# Reading a minibinder interface on a MULE transposase domain

The target, a MULE transposase domain-containing protein from Strongyloidea (possibly one domain of it): MRVEANEASDGIQFYKPAQDSSGDGFTLVIINPTQKEWLRRYGRRALCMDDTFNLTSYSLRLATIVVADEWDRALPAAYLLSYRMTEVEIGILFEQVKKNLPSFHTDYIMTDDTNTFWNGFGRVFPTSWTKKLLCLWHAQRAMKQKASSKLNNVRV

The starting 68-residue minibinder: MSLEEISNKMNDLAKAVFDKGSDKAKEELKKLLEQYKEEYGDVSYDRDGTSLYIIAKALLRVIEKEKK

Co-folded model of the target and the binder:
């Protein structure tokens, strides 16, 4: 089930409630107007994907699309919250990006060691010339440290 | 109250609301979100504070709609 976005300030783009007490099926995508502008303005160069954040004691996962501004500062441009982080959930995240920015393109997707983000991206942008970067430690680490100064893996 | 202190408190309350479903924590989180907005304006787009505010507000909204 999907909740219709009805308030720009909260940025809810997609919501599916958990199917049972395990949290399975819960999916929430957040892109507010400022995050949308960051994706539009800075997303063409590269997206860095971060998924190591635990929001609660029940292992709720947070995936963040991070972009870099003109000063190489990390900007958290979209959030995906779910207990499962598979190519299906990542695909839902990129579907919301495409709905918000129909002509969206990026040159690179930077991840640390899995195909999940790449495969999820490919489900939504199958003909894109986007390249996967597997080891961009300095940029990804810097973006992760900046984004997590307020949202470390035990805080939110 | 500093921005960092408010952010830490919002994180703790959001965890209590989501993990435990406490009605008391829901009300405290609502009050803190209002205080945040009054004291700092609409800073939902300040990178250092905005991510926590955006996430906590969205979580509270969807949890309230679940109403179990």

The site combines strand residues of the target, including Y15, I30, Y79 and L81, with loop residues such as L55, T56 and S57. The binder's third helix lies against the strands, while its first helix meets the loops. Every structure and outcome here is computed, with no binding measured.

Each round is compared with the parent sequence, the best design so far. All replacements are in the binder, and residues belong to it unless marked as the target's.

## Round 1

Problem: What does K15E + R47E + L52V do, across helices 1 and 3?

Solution: Predicted affinity is essentially unchanged, and the parent sequence stays. E15 packs against target T56, V52 grazes target L55, and E47 gives up arginine's faint contact with target A74 and P76. Little is traded either way.

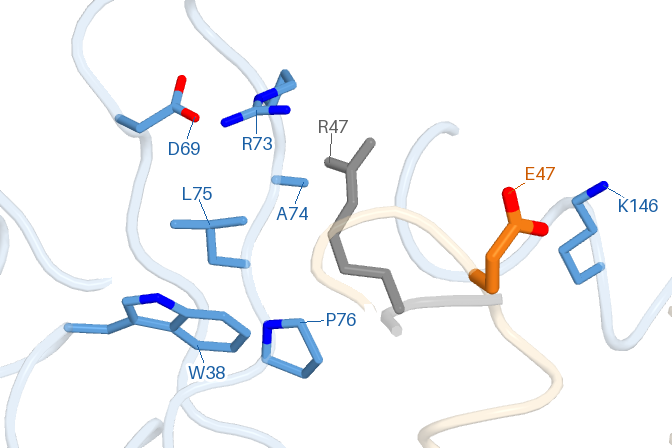
R47E near target R73, A74 and P76, with the old side chain gray, the new one orange and target residues blue. In every panel, a dashed line is a polar contact in that particular model; the text goes by what most predictions agree on, which may be fewer bonds.

## Round 2

Problem: How does R47Y + L52M, both in helix 3, fare?

Solution: It is predicted to bind far more tightly and becomes the parent sequence. Y47 packs against target V66, A74, P76, W137 and R141 and hydrogen-bonds to target D50. M52 reaches target L55, where leucine had no steady contact. The pose shifts, bringing V43 against target T34 and W38, and Y45 against target R73. Better filling of nonpolar surface probably helps, though neither replacement is isolated.

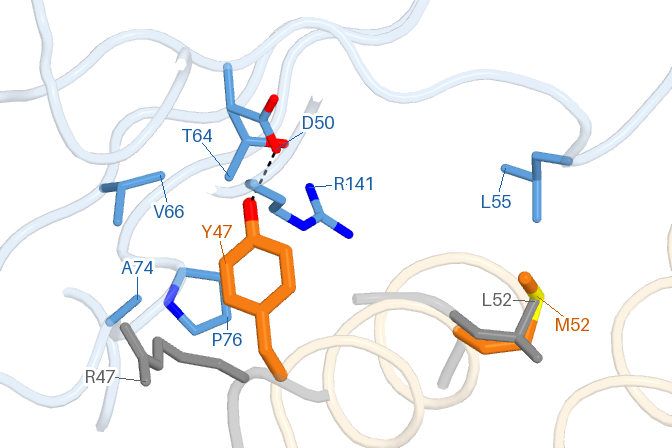
R47Y + L52M near target D50, L55, V66 and P76, with the old binder laid onto the new pose.

## Round 3

Problem: What follows from Y45F + Y47M, in a loop and helix 3?

Solution: Predicted affinity decreases sharply, so both are discarded. Y45 packed against target R73 and L75, whereas F45 only brushes target R73 and A74. M47 retains target V66, A74 and P76 but loses the other partners. A flexible chain may substitute poorly for the ring, although the missing hydroxyl at 45 could also matter.

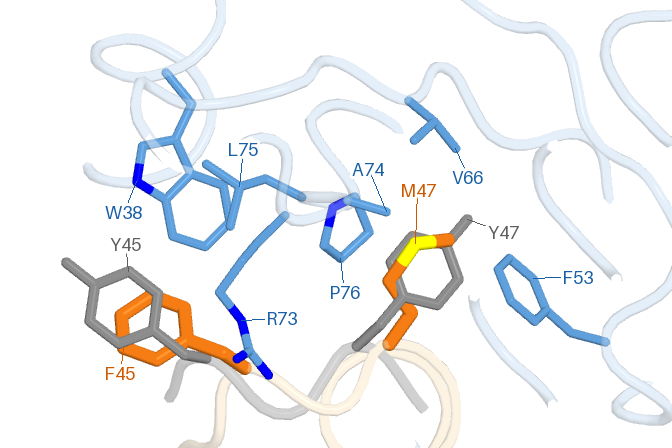
Y45F + Y47M beside target V66, R73, L75 and P76.

## Round 4

Problem: What is the effect of D48S + I54F + E66S along helix 3?

Solution: The set is expected to hurt and is dropped. F54 keeps isoleucine's contact with target Y79 and adds target N32, Q35 and W38. However, S48 loses a salt bridge to target R141, and S66 loses a hydrogen bond to target Y15. The ring's wider reach apparently does not offset losses elsewhere.

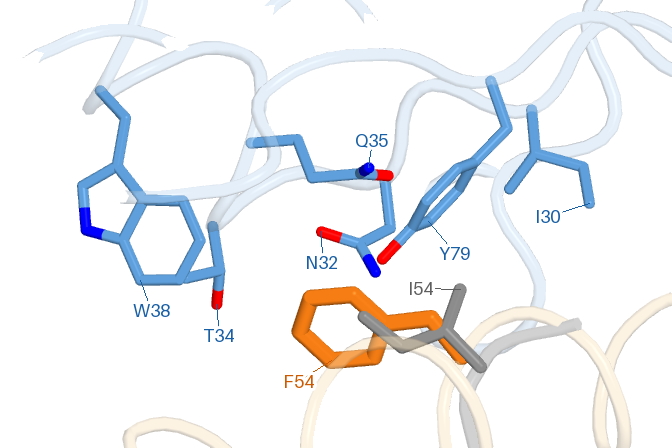
I54F among target N32, Q35, W38 and Y79.

## Round 5

Problem: How does D48F + T50Q + S51T, early in helix 3, compare?

Solution: It is expected to be a stronger binder and is carried forward. T51 keeps serine's packing and hydrogen bond with target Y79 and adds a backbone hydrogen bond to it. Threonine's methyl group may steady this arrangement. Q50 packs against target P76, which threonine only grazed. F48 barely reaches the target, so the salt bridge to target R141 appears dispensable.

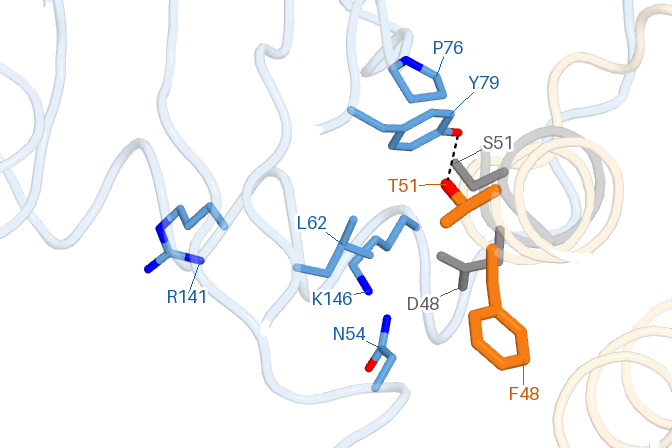
S51T + D48F near target P76, Y79, R141 and K146.

## Round 6

Problem: What happens with S44L + D46S in the loop + T51N in helix 3?

Solution: These are predicted to weaken binding greatly and are not kept. N51 loses both kinds of hydrogen bond to target Y79 and hardly touches it. Neither loop position had a firm contact, but the pose shifts and neighbouring V43 and Y45 lose packing. Polarity alone seems insufficient at 51.

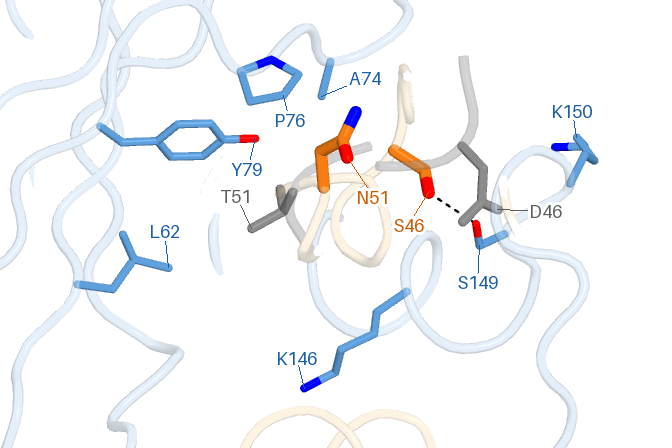
T51N + D46S near target P76, Y79 and K146.

## Round 7

Problem: What does A58L + E66L do in helix 3?

Solution: The pair is expected to hurt considerably, and the parent sequence stands. L58 still meets target I30 but exchanges target I12 for D10, putting a nonpolar group beside an acid. L66 cannot hydrogen-bond to target Y15 as glutamate did. T51 also loses its backbone hydrogen bond, suggesting a disturbance along the helix.

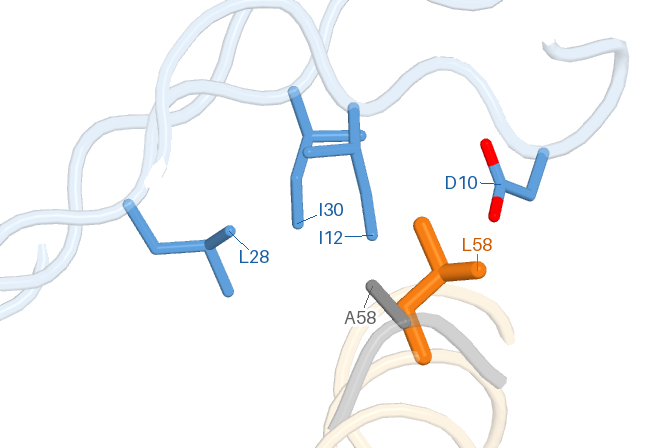
A58L beside target D10, I12 and I30.

## Round 8

Problem: How does L3M in helix 1 + Y47N + F48Y in helix 3 fare?

Solution: It is predicted to bind much more weakly and is set aside. N47 trades tyrosine's broad packing and bond to target D50 for a hydrogen bond to the backbone of target A74. Y48 gains target F53, while position 3 stays away from the interface. Losing the ring at 47 is a plausible cause, and T51's backbone bond goes too.

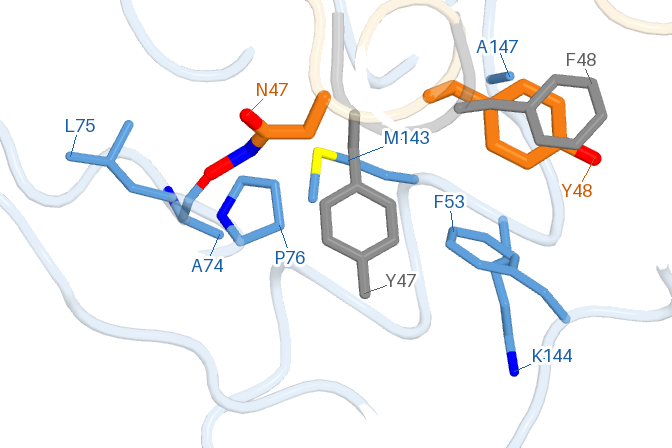
Y47N + F48Y near target F53, A74 and P76.

## Round 9

Problem: What follows from K15M + Y45D + Q50A, in helix 1, the loop and helix 3?

Solution: Predicted affinity decreases, so none is retained. The pose shifts, and position 15 moves from target L55 to T56. D45 barely meets target R73 despite their opposite charges, and A50 loses target P76. Tyrosine's packing at 45 may be worth more than a complementary charge.

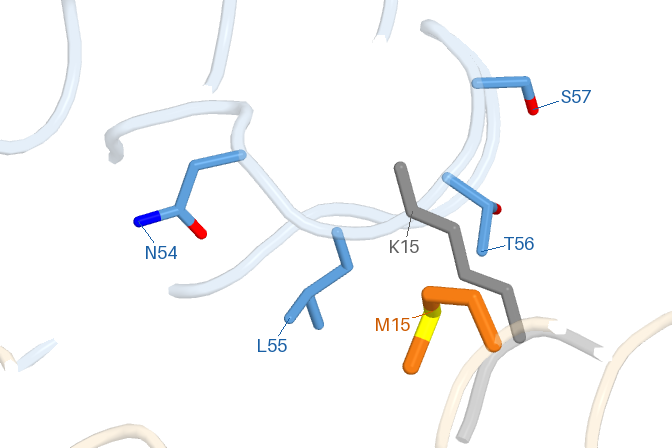
K15M beside target L55, T56 and S57.

## Round 10

Problem: What is the effect of N11R + S44N + I55V, in helix 1, the loop and helix 3?

Solution: The set is predicted to strengthen binding and becomes the parent sequence. V55 keeps isoleucine's contacts with target Y79 and L81 and adds target L62, perhaps because it sits more comfortably there. R11 has no steady partner in this model, N44 brushes target W38, and D19 gains a hydrogen bond to target S57. Credit cannot be assigned individually.

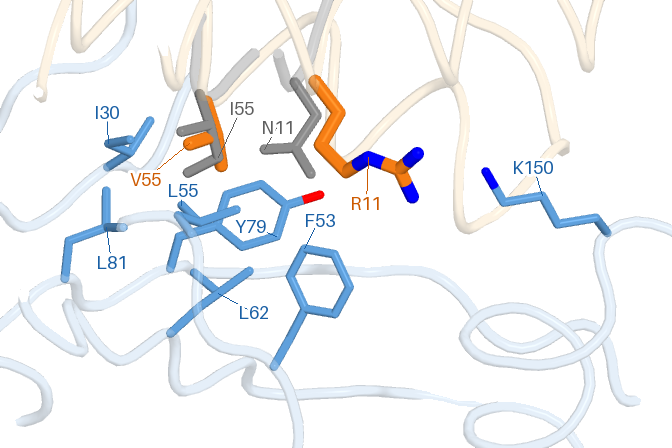
I55V + N11R near target F53, L62, Y79 and L81.

## Round 11

Problem: How does T51V + V55L + K65M in helix 3 compare?

Solution: It is expected to be a far weaker binder and is discarded. V51 resembles threonine in shape and packs against target F53, P76 and Y79, but the hydrogen bonds vanish. Leucine at 55 loses target L62 and Y79 while gaining target L55. M65 swaps a salt bridge with target E7 for packing on target Y15. Added nonpolar contact seems a poor exchange for these polar links.

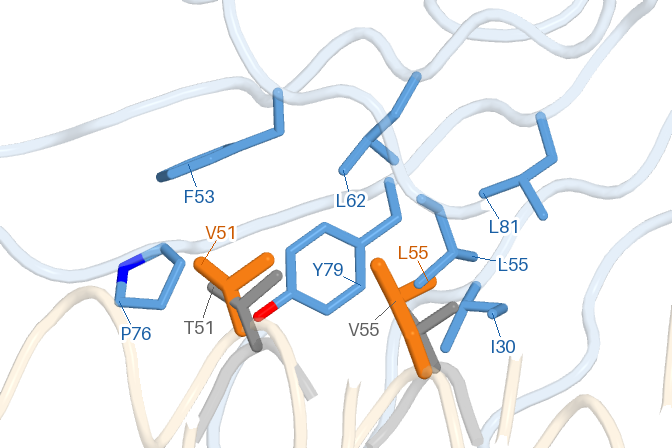
V55L + T51V among target F53, L55, Y79 and L81.

## Round 12

Problem: What happens with K15Y in helix 1 + F48W + I54P in helix 3?

Solution: Predicted affinity decreases steeply, leaving the parent sequence in place. Tyrosine at 15 moves from target L55 and T56 to target Y58 and L60, while F18 and D19 lose target T56. W48 loses target F53. P54 still touches target Y79, but proline lacks a backbone NH and may distort the helix.

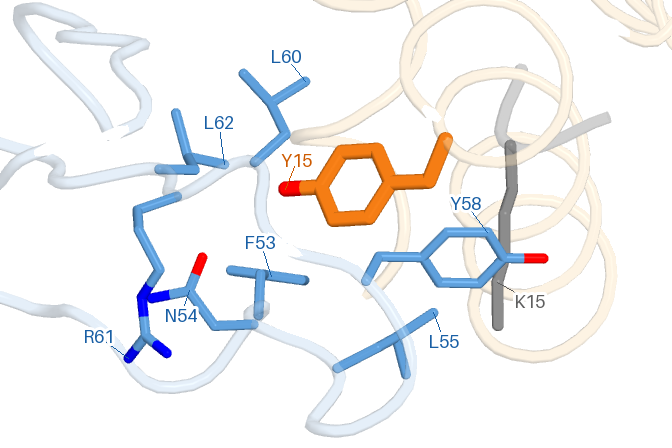
K15Y near target L55, Y58 and L60.

## Round 13

Problem: What does A16D + D19E in helix 1 + K26M in helix 2 do?

Solution: These are expected to help, and all are carried forward. Positions 16 and 26 have no steady target contact before or after. E19 keeps aspartate's packing on target T56 and its hydrogen bond to the backbone of target S57, but loses the other bond to that serine. The contacts do not explain the gain.

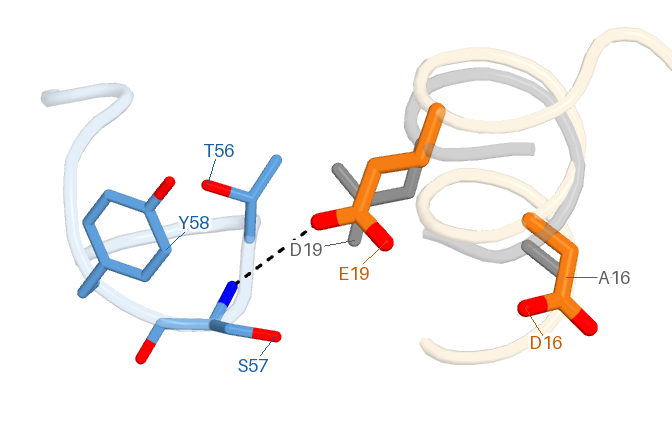
D19E + A16D near target T56, S57 and Y58.

## Round 14

Problem: How does E19D in helix 1 + I54V in helix 3 fare?

Solution: Predicted affinity holds about level, and the parent sequence stays. D19 keeps target T56 but loses the bond to target S57, while V54 packs against target Y79 as isoleucine did. Glutamate at 19 therefore seems unlikely to account alone for the preceding gain.

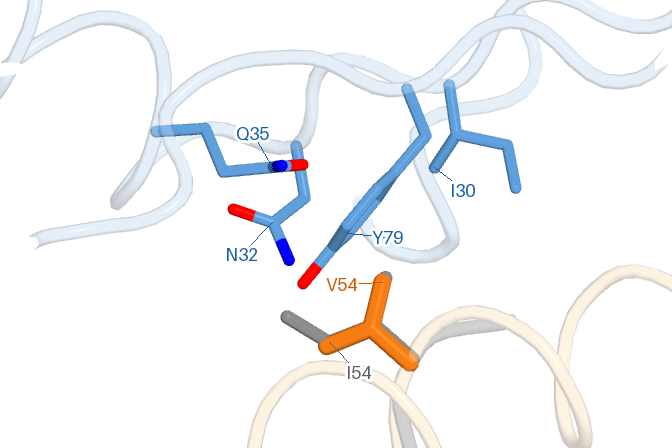
I54V near target I30, N32 and Y79.

## Round 15

Problem: What follows from K15V in helix 1 + R61L + V62H in helix 3?

Solution: This design is predicted to bind more weakly and is dropped. L61 loses arginine's salt bridge with target D10 and its packing on target I12. V15 packs against target L55 and T56 but cannot keep lysine's hydrogen bond to target S57. H62 meets target Y15, as valine did. The lost polar links are a plausible cost.

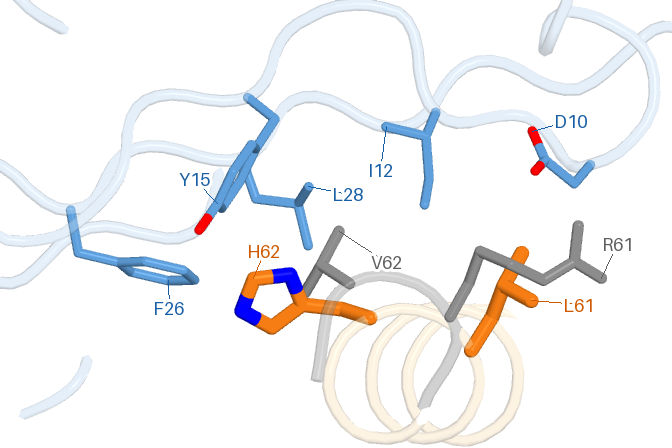
R61L + V62H beside target D10, I12 and Y15.

## Round 16

Problem: What is the effect of I54Q + A58K + E66Q in helix 3?

Solution: Binding is expected to stay much the same, so these are not adopted. Q54 keeps target Y79 and hydrogen-bonds to target N32, while Q66 loses the bond to target Y15. K58 retains target I12 and I30 and reaches target D10. Position 58 can thus accept a longer side chain, and lysine may suit the nearby acid better than leucine does.

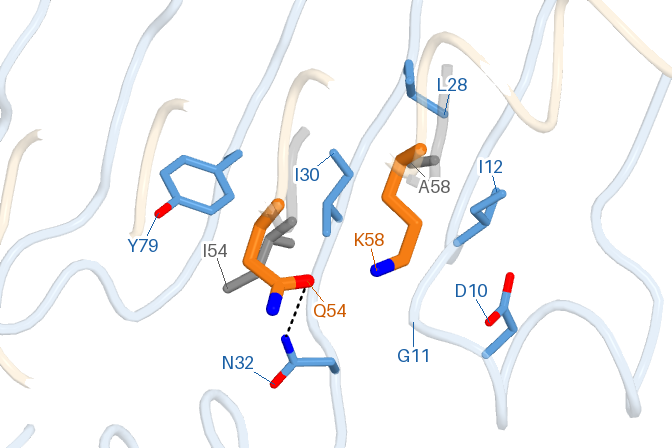
A58K + I54Q near target D10, I12, I30, N32 and Y79.

## Round 17

Problem: How does Y47F + I54T in helix 3 compare?

Solution: No clear change in affinity is predicted, and the parent sequence remains. F47 loses the hydrogen bond to target D50 but still packs against target V66, A74 and P76. T54 keeps target Y79. Taken with rounds 3 and 8, this suggests that the ring at 47 matters more than its hydroxyl.

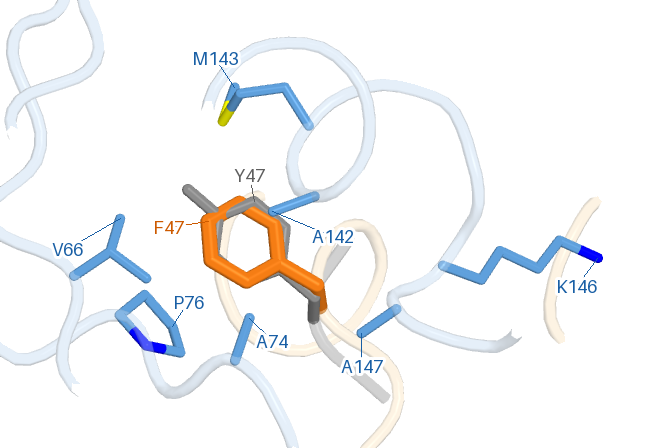
Y47F against target V66, A74 and P76.

## Round 18

Problem: What happens with F18L in helix 1 + V55T in helix 3?

Solution: The design is predicted to bind about as tightly and is not kept. T55, shaped like valine, preserves packing on target Y79 and L81. L18 only brushes target L60, whereas phenylalanine packed against target F26, T56, L60 and Y83. L59 gains target F26 and L28, which may compensate.

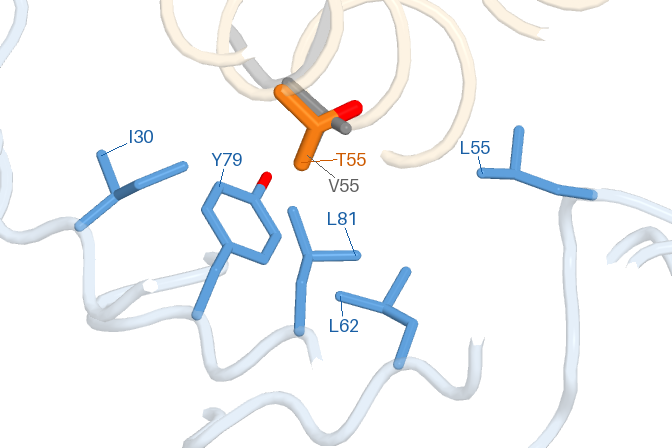
V55T near target L62, Y79 and L81.

## The final design and what the target wants

The best design combines the replacements from rounds 2, 5, 10 and 13 and is predicted to bind far more tightly than the start: MSLEEISNKMRDLAKDVFEKGSDKAMEELKKLLEQYKEEYGDVNYDYFGQTMYIVAKALLRVIEKEKK

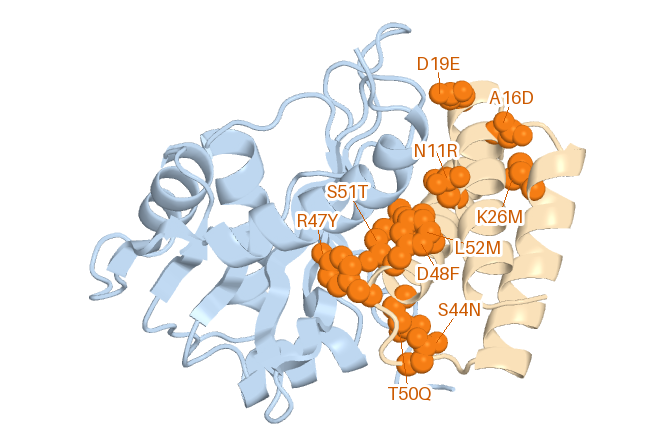
The final complex, with the target pale blue, the binder pale orange and side chains that differ from the start as orange spheres.

The predictions favor an interface carried by helix 3 and the loop before it. They favor an aromatic ring at 47 against target V66, A74 and P76, tyrosine at 45 against target R73 and L75, and threonine at 51 hydrogen-bonding to target Y79. Methionine at 52 and a compact, branched side chain at 55 suit the nonpolar surface nearby. Further along, R61 pairs with target D10, while in helix 1, K15 and E19 engage target T56 and S57.

Position 54 appears tolerant, accepting valine, threonine or glutamine, and F18 seems replaceable despite its broad packing. The predictions argue against removing the ring at 47, the hydroxyl at 51 or the charge at 61, and against leucine at 58 or proline within helix 3. Since every round combines replacements, each of these preferences remains an inference.